# Designing a minibinder against a DUF664 domain-containing protein

The target is a DUF664 domain-containing protein from Actinomycetota.

Target sequence: MQERYGAPVAGAEKEVLAGYMDHYRRTIVEICSGLGDDDLRRVVVPSGNSLLGLVKHLALVERWWFQEHVANDPSAHYEWDPKDPNADFRIEPHETTQQILDMYEESCELSRRIIEAASLDDPIERPERRQDYNVRWVLVNMIVETARHCGHADIMRELIDGHTGTGYDL

Starting binder sequence: KERPKVDQNGTLLARAWYVVDRADEYPLEEVKEYRDGIEDIYMAAVDAYNGGRITDEIINAIAQLKEMVEELDEYIAENE

This is the structural model for those sequences.
């Protein structure tokens, strides 16, 4: 049984992809560790994003792809408004840090169960009619999106307190 | 006023198409507002391209977002 501290090195395709997905899910949480509420909410880039905002966004994107569309659960729907496309990055005054971290962990756990039950070639409930998506596509898209935001988060963390990710020490 | 920076990845495009494909589920005035929001996202992608971000991702986003605005404009014209 492989330890869960890194991405898997070999295995069936689904095991490898799920392992990379979990690697980056842990990474975004690890990058946020050790910071207080103010630092997690601090905007350190001109675009207005924060570490906690990245986590909130990823929680809602996990729900969109895995719960609403892979599991075909319309009750998971987040009403995305093209007039306010970055609303899911915004931390509202009533949202505590712990609520957002818990939402992400709960979304990730549901995603793991959904992935475990699915086959990579399974079609999904399509978000739009012009492209046929399958579970493989969703999983790769989520790996790419989560890893990219981990890169953003690494730079934000360095700006906040100088802490660098494992790959940035020269 | 500057347009919001938007990550124009596959998730954004799928969410935008979700709205376009369900235009008949919204009041027409909301569809007009959503059309304007999608146009702002389109113009942000064009700004990124003109600023030197010339990638397959941004080129694809520009093409799809333009198509979305055109489809919403047709829908609005047919239902106004």
């Amino acid at each position: 049984m492989q330890e869960r501290y890194g991405a898997p090195v070999a295995g069936a395709e689904k095991e490898v992809l799920a392992g990379y997905m979990d690697h980056y899910r842990r990474t975004i949480v690890e990058i946020c560790s050790g910071l207080g509420d103010d630092d997690l909410r601090r905007v350190v880039v001109p675009s207005g994003n924060s570490l906690l905002g990245l986590v909130k966004h990823l929680a809602l994107v996990e729900r969109w792809w895995f719960q609403e569309h892979v599991a075909n659960d319309p009750s998971a729907h987040y009403e995305w408004d093209p007039k306010d496309p970055n609303a899911d990055f915004r931390i509202e005054p009533h949202e505590t840090t712990q609520q957002i971290l818990d939402m992400y962990e709960e979304s990730c756990e549901l995603s793991r169960r959904i992935i475990e039950a699915a086959s990579l070639d399974d079609p999904i409930e399509r978000p739009e009619r012009r492209q046929d998506y399958n579970v493989r596509w969703v999983l790769v898209n989520m790996i790419v999106e989560t890893a990219r935001h981990c890169g953003h988060a690494d730079i934000m963390r360095e700006l906040i307190d100088g802490h660098t990710g494992t790959g940035y020490d020269l | 006023k500057e347009r919001p920076k938007v990550d124009q990845n596959g998730t954004l495009l799928a969410r935008a198409w979700y709205v376009v494909d369900r235009a008949d589920e919204y009041p027409l005035e909301e569809v007009k507002e959503y059309r304007d929001g999608i146009e702002d996202i389109y113009m942000a992608a064009v700004d990124a391209y003109n600023g030197g971000r010339i990638t397959d991702e941004i080129i694809n986003a520009i093409a799809q977002l333009k198509e979305m605005v055109e489809e919403l404009d047709e829908y609005i014209a047919e239902n106004e």

All structures and outcomes here are computational predictions, with each change judged at the modelled interface rather than measured.

## Step 1

What does G10A+M43E do to the starting binder?

Predicted binding is stronger. In the binder's first helix, Gly10 only grazes the target's Trp65 and Asn141, whereas Ala10 rests against target Trp137. Binder Arg15 also gains contact with target Tyr78. Position 43, in the second helix, makes no lasting contact as methionine or glutamate. Alanine plausibly helps by adding nonpolar surface and favoring the helix, but the changes are not tested separately. Both are kept, and this design becomes the reference, the best so far, on which further changes are made.

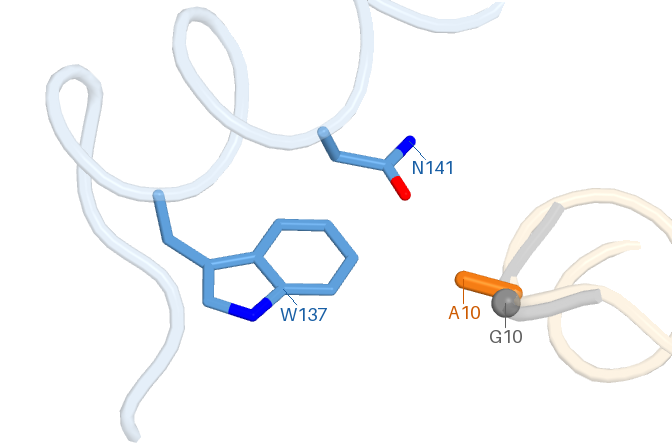
G10A beside target Trp137 and Asn141, with the old side chain in gray, the new one in orange and target residues in blue. The close-ups each come from a single predicted structure, whose polar contacts are dashed; only those that persist from model to model count as bonds in the text.

## Step 2

How does A14L+R15M compare with the reference?

It weakens predicted binding. Leu14 keeps the alanine's contacts with target Trp64 and Trp65 and reaches Tyr133 too. Met15 still lies against target Trp64 and Trp80, but gives up the arginine's contact with Tyr78 and its salt bridge to Asp88. Losing that charge pair may outweigh the added nonpolar contact, although either change could be responsible. Neither is kept.

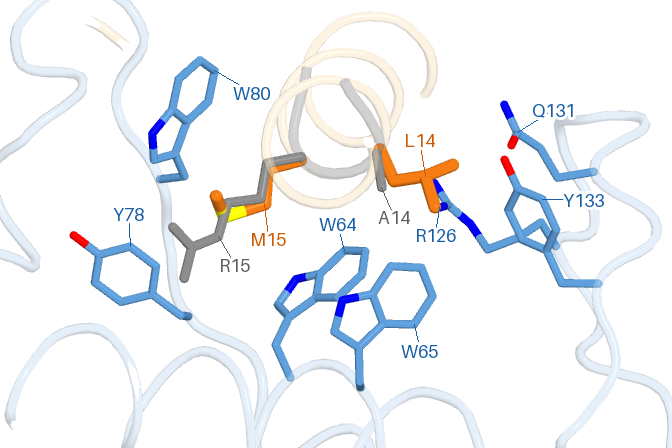
A14L+R15M with nearby target residues, including Trp64, Trp65, Tyr78, Trp80 and Tyr133.

## Step 3

What follows from N9D+I41E?

Predicted binding is much weaker, and the pair is dropped. In a binder loop, Asn9 hydrogen-bonds to target Glu145, while Asp9 puts a negative charge beside that acid. In the second helix, Ile41 sits against target Trp80 and Pro85, while Glu41 only brushes Pro85. Binder Arg15 also loses target Tyr78. Charge repulsion and lost hydrophobic packing are both possible causes, and this step cannot separate them.

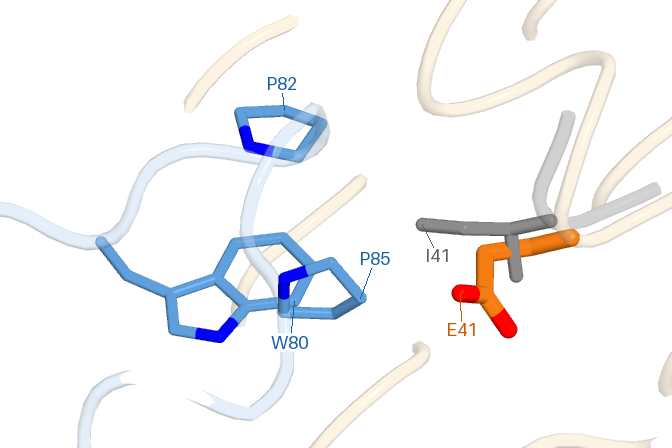
I41E beside target Trp80, Pro82 and Pro85.

## Step 4

How does the binder fare with R15I+D21E, both in its first helix?

Predicted binding is sharply reduced. The variant cannot be placed reliably on the target, so its contacts are unknown. Isoleucine lacks the reach and charge with which Arg15 lies along target Trp64, Tyr78 and Trp80 and pairs with Asp88. Glu21 retains the charge that Asp21 offers target Arg129, which makes position 15 the likelier cause, though not a proven one. The reference stands.

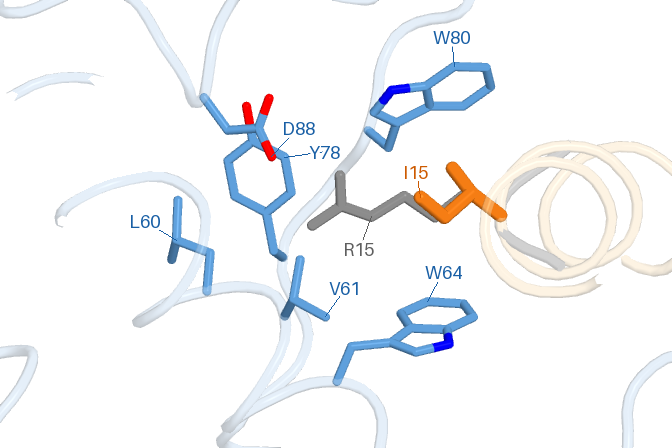
R15I, with the variant laid onto the reference pose, among target Leu60, Val61, Trp64, Tyr78, Trp80 and Asp88.

## Step 5

What is the effect of V19F?

The variant has weaker predicted binding and is set aside. Val19, in the binder's first helix, touches target Pro82. Phe19 makes no persistent contact with the target, and the binder shifts position. The ring may be too bulky for the space the valine occupies.

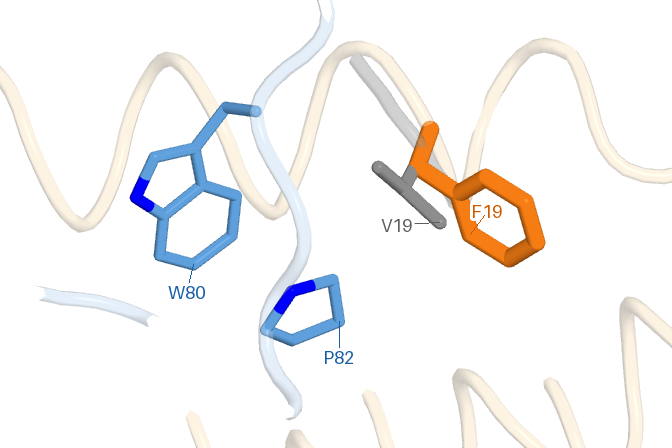
V19F near target Trp80 and Pro82.

## Step 6

What happens with D21L?

Predicted binding is essentially unchanged. Binder Asp21 forms a salt bridge with target Arg129 but also sits near the negative Glu128. Leucine gives up both the attraction and the repulsion, and leans on target Pro127 instead. These effects may roughly cancel. The reference keeps Asp21.

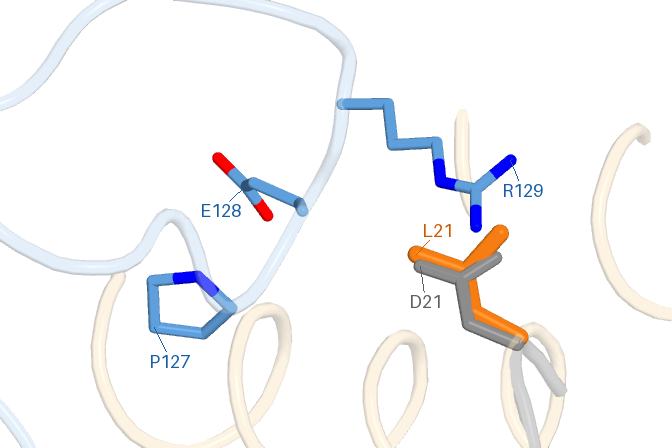
D21L beside target Pro127, Glu128 and Arg129.

## Step 7

Where does E33R, a charge reversal in the binder's second helix, leave the design?

Predicted binding stays about level. Glu33 lies along target Lys83 and forms a salt bridge with it. Arg33 keeps the side-by-side contact but pairs with target Asp81. Elsewhere, binder Lys5 gains packing with target Asn86 and Phe89, while binder Glu2 nears the like-charged target Asp84 and binder Ile41 loses target Pro85. This target loop offers both charges, which may be why either sign works. The change is not kept.

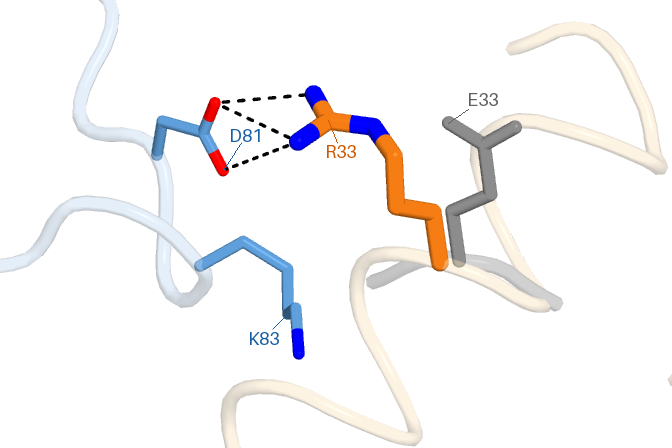
E33R beside target Asp81 and Lys83.

## Step 8

What does the charge reversal R15D do?

It leaves predicted binding far weaker, with no dependable placement of the binder. Aspartate is too short to reproduce the arginine's contacts with target Trp64, Tyr78 and Trp80, and would be expected to repel Asp88. Since this change is made alone, it shows directly that position 15 matters in the model. Arg15 stays.

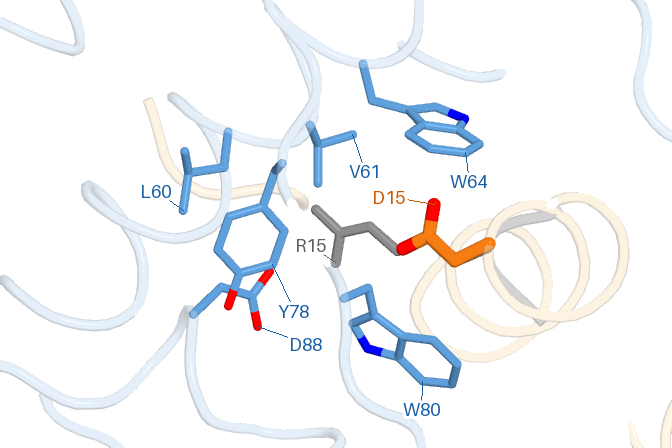
R15D, with the variant laid onto the reference pose, among target Leu60, Val61, Trp64, Tyr78, Trp80 and Asp88.

## Step 9

How does I41F affect the design?

Predicted binding is reduced. Phe41 keeps the isoleucine's contacts with target Trp80 and Pro85 and adds Pro82. Binder Tyr34 gains target Asp81, but binder Ala16 loses target Trp80. The contacts do not clearly explain the result, although the larger ring may disturb how the first helix meets that tryptophan. Ile41 is retained.

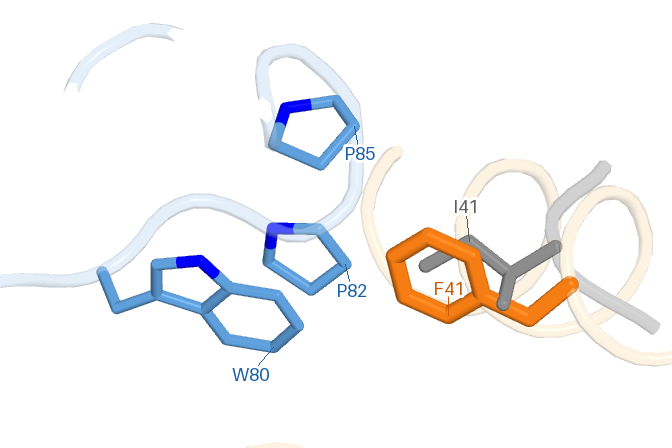
I41F beside target Trp80, Pro82 and Pro85.

## Step 10

What comes of Q8F, in the loop before the binder's first helix?

Predicted binding is improved. Neither Gln8 nor Phe8 is in sustained contact with the target. Elsewhere, binder Asp21 is no longer close to the like-charged target Glu128, and binder Val19 loses target Pro82. An indirect effect on the loop's shape is possible, but the contacts do not account for the gain. This design, carrying G10A+M43E+Q8F, becomes the reference.

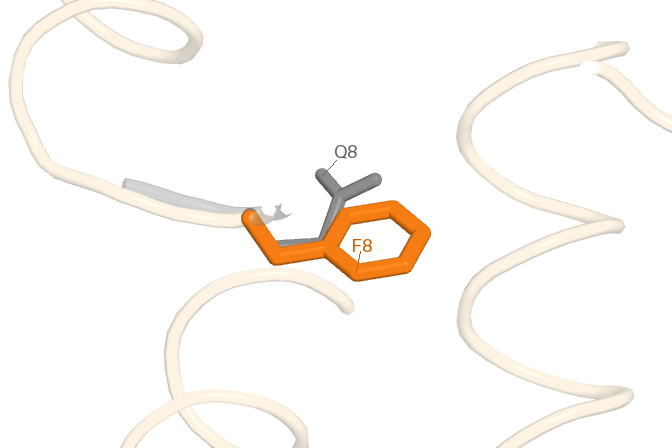
Q8F, with no target residue close enough to be drawn.

## Step 11

How does A16S+Y34H compare with the new reference?

There is no appreciable difference in predicted binding. Binder Ala16 nestles against target Trp80, which the more polar Ser16 only skims. In the second helix, His34 takes over the tyrosine's contact with target Pro82, suggesting that either ring can cover the proline. Binder Arg15 loses target Tyr78 with no evident cost. The pair is not adopted.

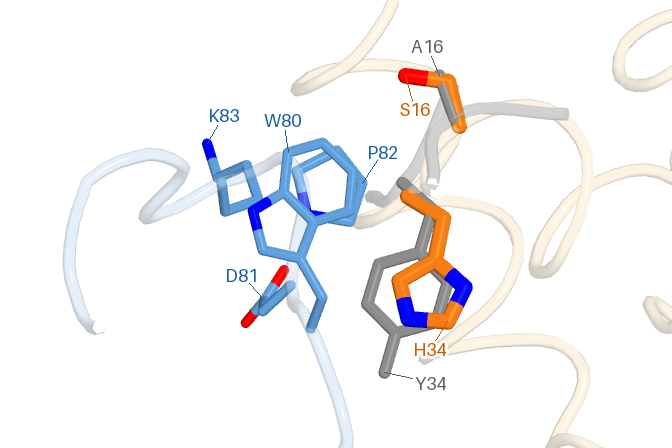
A16S+Y34H near target Trp80, Asp81, Pro82 and Lys83.

## Step 12

What does E57N, in the binder's third helix, do?

Predicted binding is effectively the same. Neither side chain holds a contact with the target, so removing the charge probably has little to act on. Binder Asp21 picks up some packing against target Arg129, without apparent benefit. The reference keeps Glu57.

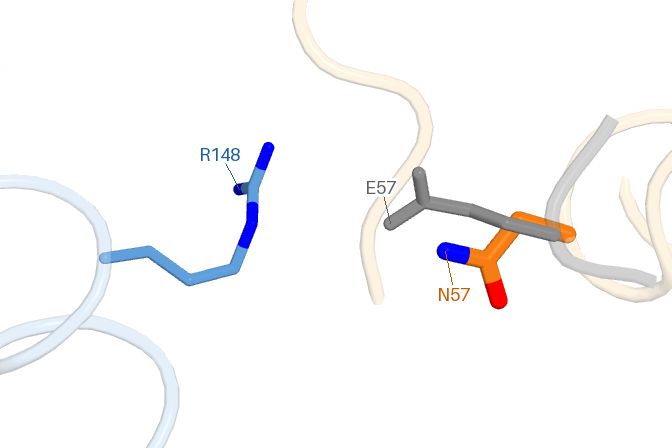
E57N with target Arg148.

## Step 13

What is the result of T11H+R15L?

This pair gives weaker predicted binding and is not kept. Binder Thr11 touches target Val61 and hydrogen-bonds to Trp65 and Glu145. His11 keeps Val61 and Trp65, adds packing with Trp64, and trades the Glu145 hydrogen bond for one to Tyr78. Leu15 holds target Trp64 and Trp80 but loses Tyr78 and the Asp88 salt bridge. Binder Val19 gains target Trp80, while binder Tyr26 loses its hydrogen bond to target Glu79. The missing arginine fits the earlier pattern, but the histidine's share is unresolved.

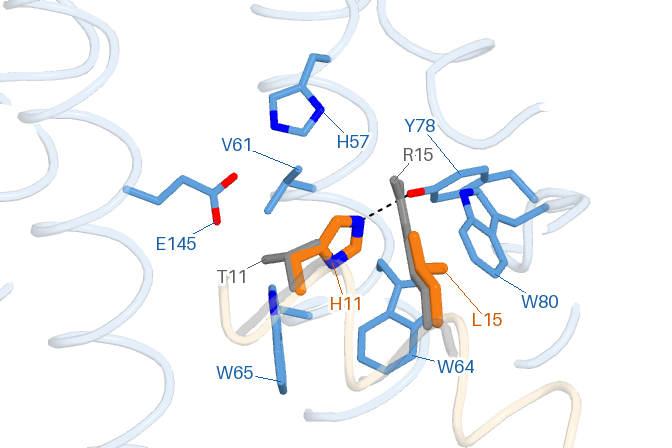
T11H+R15L among target His57, Val61, Trp64, Trp65, Tyr78, Trp80 and Glu145.

## Step 14

What does N9D do by itself?

It leaves predicted binding about unchanged. As in step 3, the binder exchanges a hydrogen bond to target Glu145 for a nearby negative charge, yet here there is no clear penalty. This points to I41E as the main cause of that earlier loss, with the caveat that the reference has since acquired Phe8. Asn9 remains.

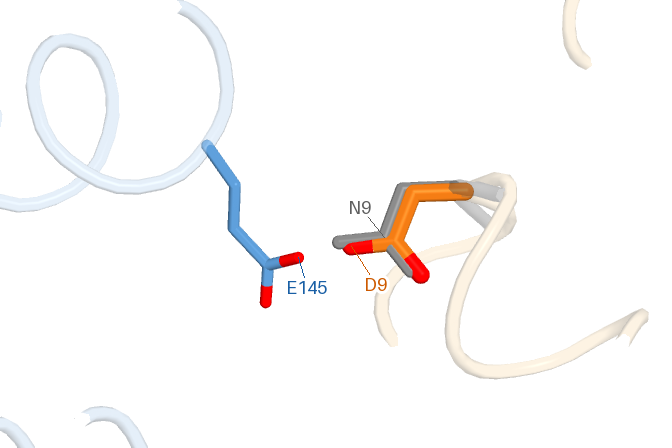
N9D beside target Glu145.

## Step 15

How does the design respond to E33Q+E71Y?

Predicted binding holds roughly steady. Binder Gln33 still lies along target Lys83, and Tyr71, in the third helix, rests against target Arg129, but neither can form the salt bridge its glutamate made. These charge pairs seem dispensable when contact is preserved, perhaps because water competes for the charges. The reference stays as it is.

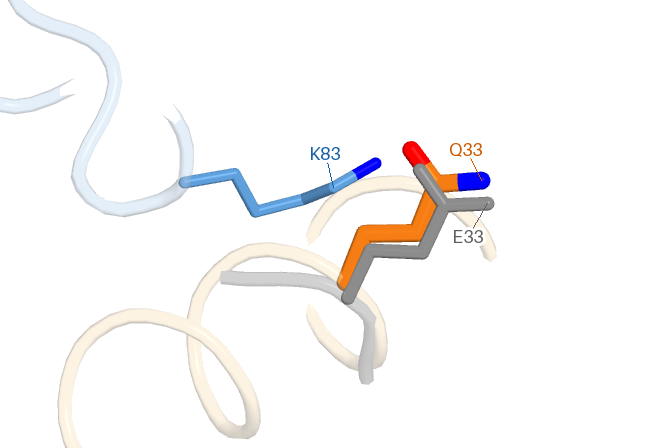
E33Q beside target Lys83.

## Step 16

What happens with R22N?

Predicted binding hardly moves. Arg22, in the binder's first helix, reaches target Pro127, whereas the shorter asparagine has no stable target contact. That contact apparently contributes little. The change is not carried forward.

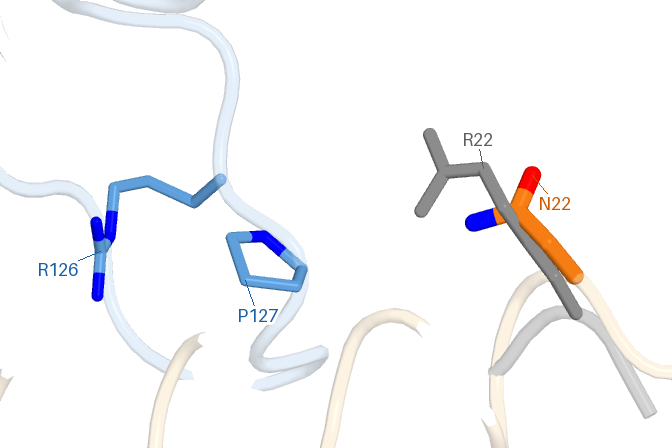
R22N near target Arg126 and Pro127.

## Step 17

What does R15L do by itself?

Predicted binding is far weaker. Leu15 loses the arginine's contacts with target Trp64, Tyr78, Trp80 and Asp88 and turns up against Val140, implying that the binder sits differently. Hydrophobicity alone seems unable to replace arginine here. The smaller loss in step 13 suggests that His11 partly compensates, perhaps by holding the helix in place through target Trp64 and Tyr78. Arg15 is kept.

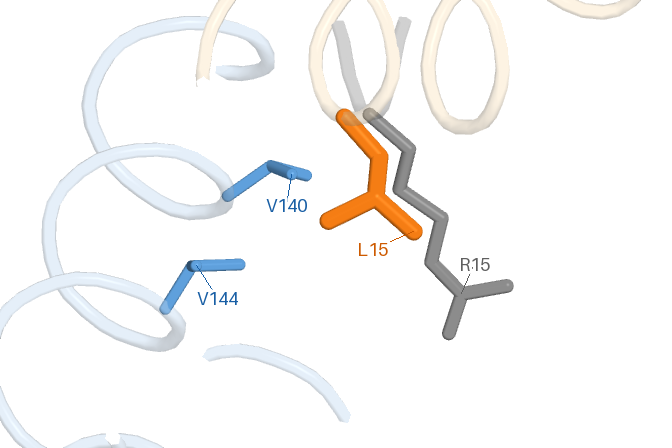
R15L, with the old binder laid onto the new pose, near target Val140 and Val144.

## The final design

The best design is the one from step 10, carrying Q8F+G10A+M43E. Its predicted binding is much stronger than the starting binder's, and its interface is modelled with confidence.

Final binder sequence: KERPKVDFNATLLARAWYVVDRADEYPLEEVKEYRDGIEDIYEAAVDAYNGGRITDEIINAIAQLKEMVEELDEYIAENE

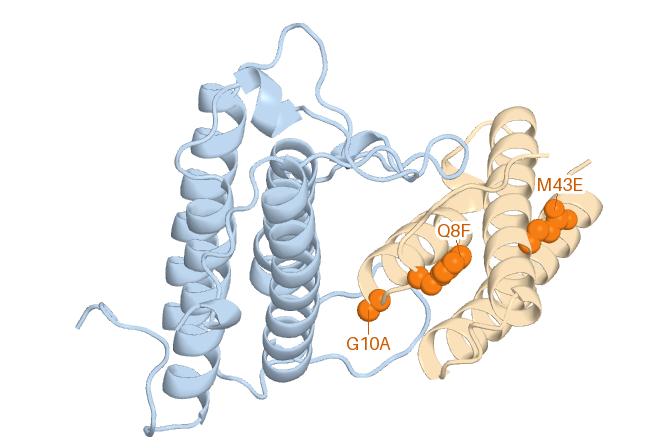
The whole final complex, with the target in pale blue, the binder in pale orange and side chains that differ from the start as orange spheres.

## What this target wants from a binder

Above all, the predictions favor arginine at binder position 15, long enough to lie along target Trp64, Tyr78 and Trp80 and positively charged to pair with Asp88. Every variant that replaces it has weaker predicted binding.

Around it, the favored first helix presents small side chains: Ala10 against target Trp137, Thr11 hydrogen-bonding to Trp65 and Glu145, Ala14 against Trp64 and Trp65, and Ala16 against Trp80. The binder's Leu12 and Tyr18 also cover target aromatics, and its Asp7 pairs with target Arg148, but these go untested.

In the second helix, the predictions favor a medium-sized hydrophobic residue, Ile41, against target Trp80, Pro82 and Pro85, with a ring at position 34 over Pro82. Binder Phe8 is favored too, for reasons the contacts leave open.

Binder positions 9, 21, 22, 33, 57 and 71 tolerate the substitutions tried, apart from the inconclusive D21E, but show no predicted gain. The changes to avoid are removing Arg15, putting phenylalanine at 19 or 41, and probably placing a negative charge at 41.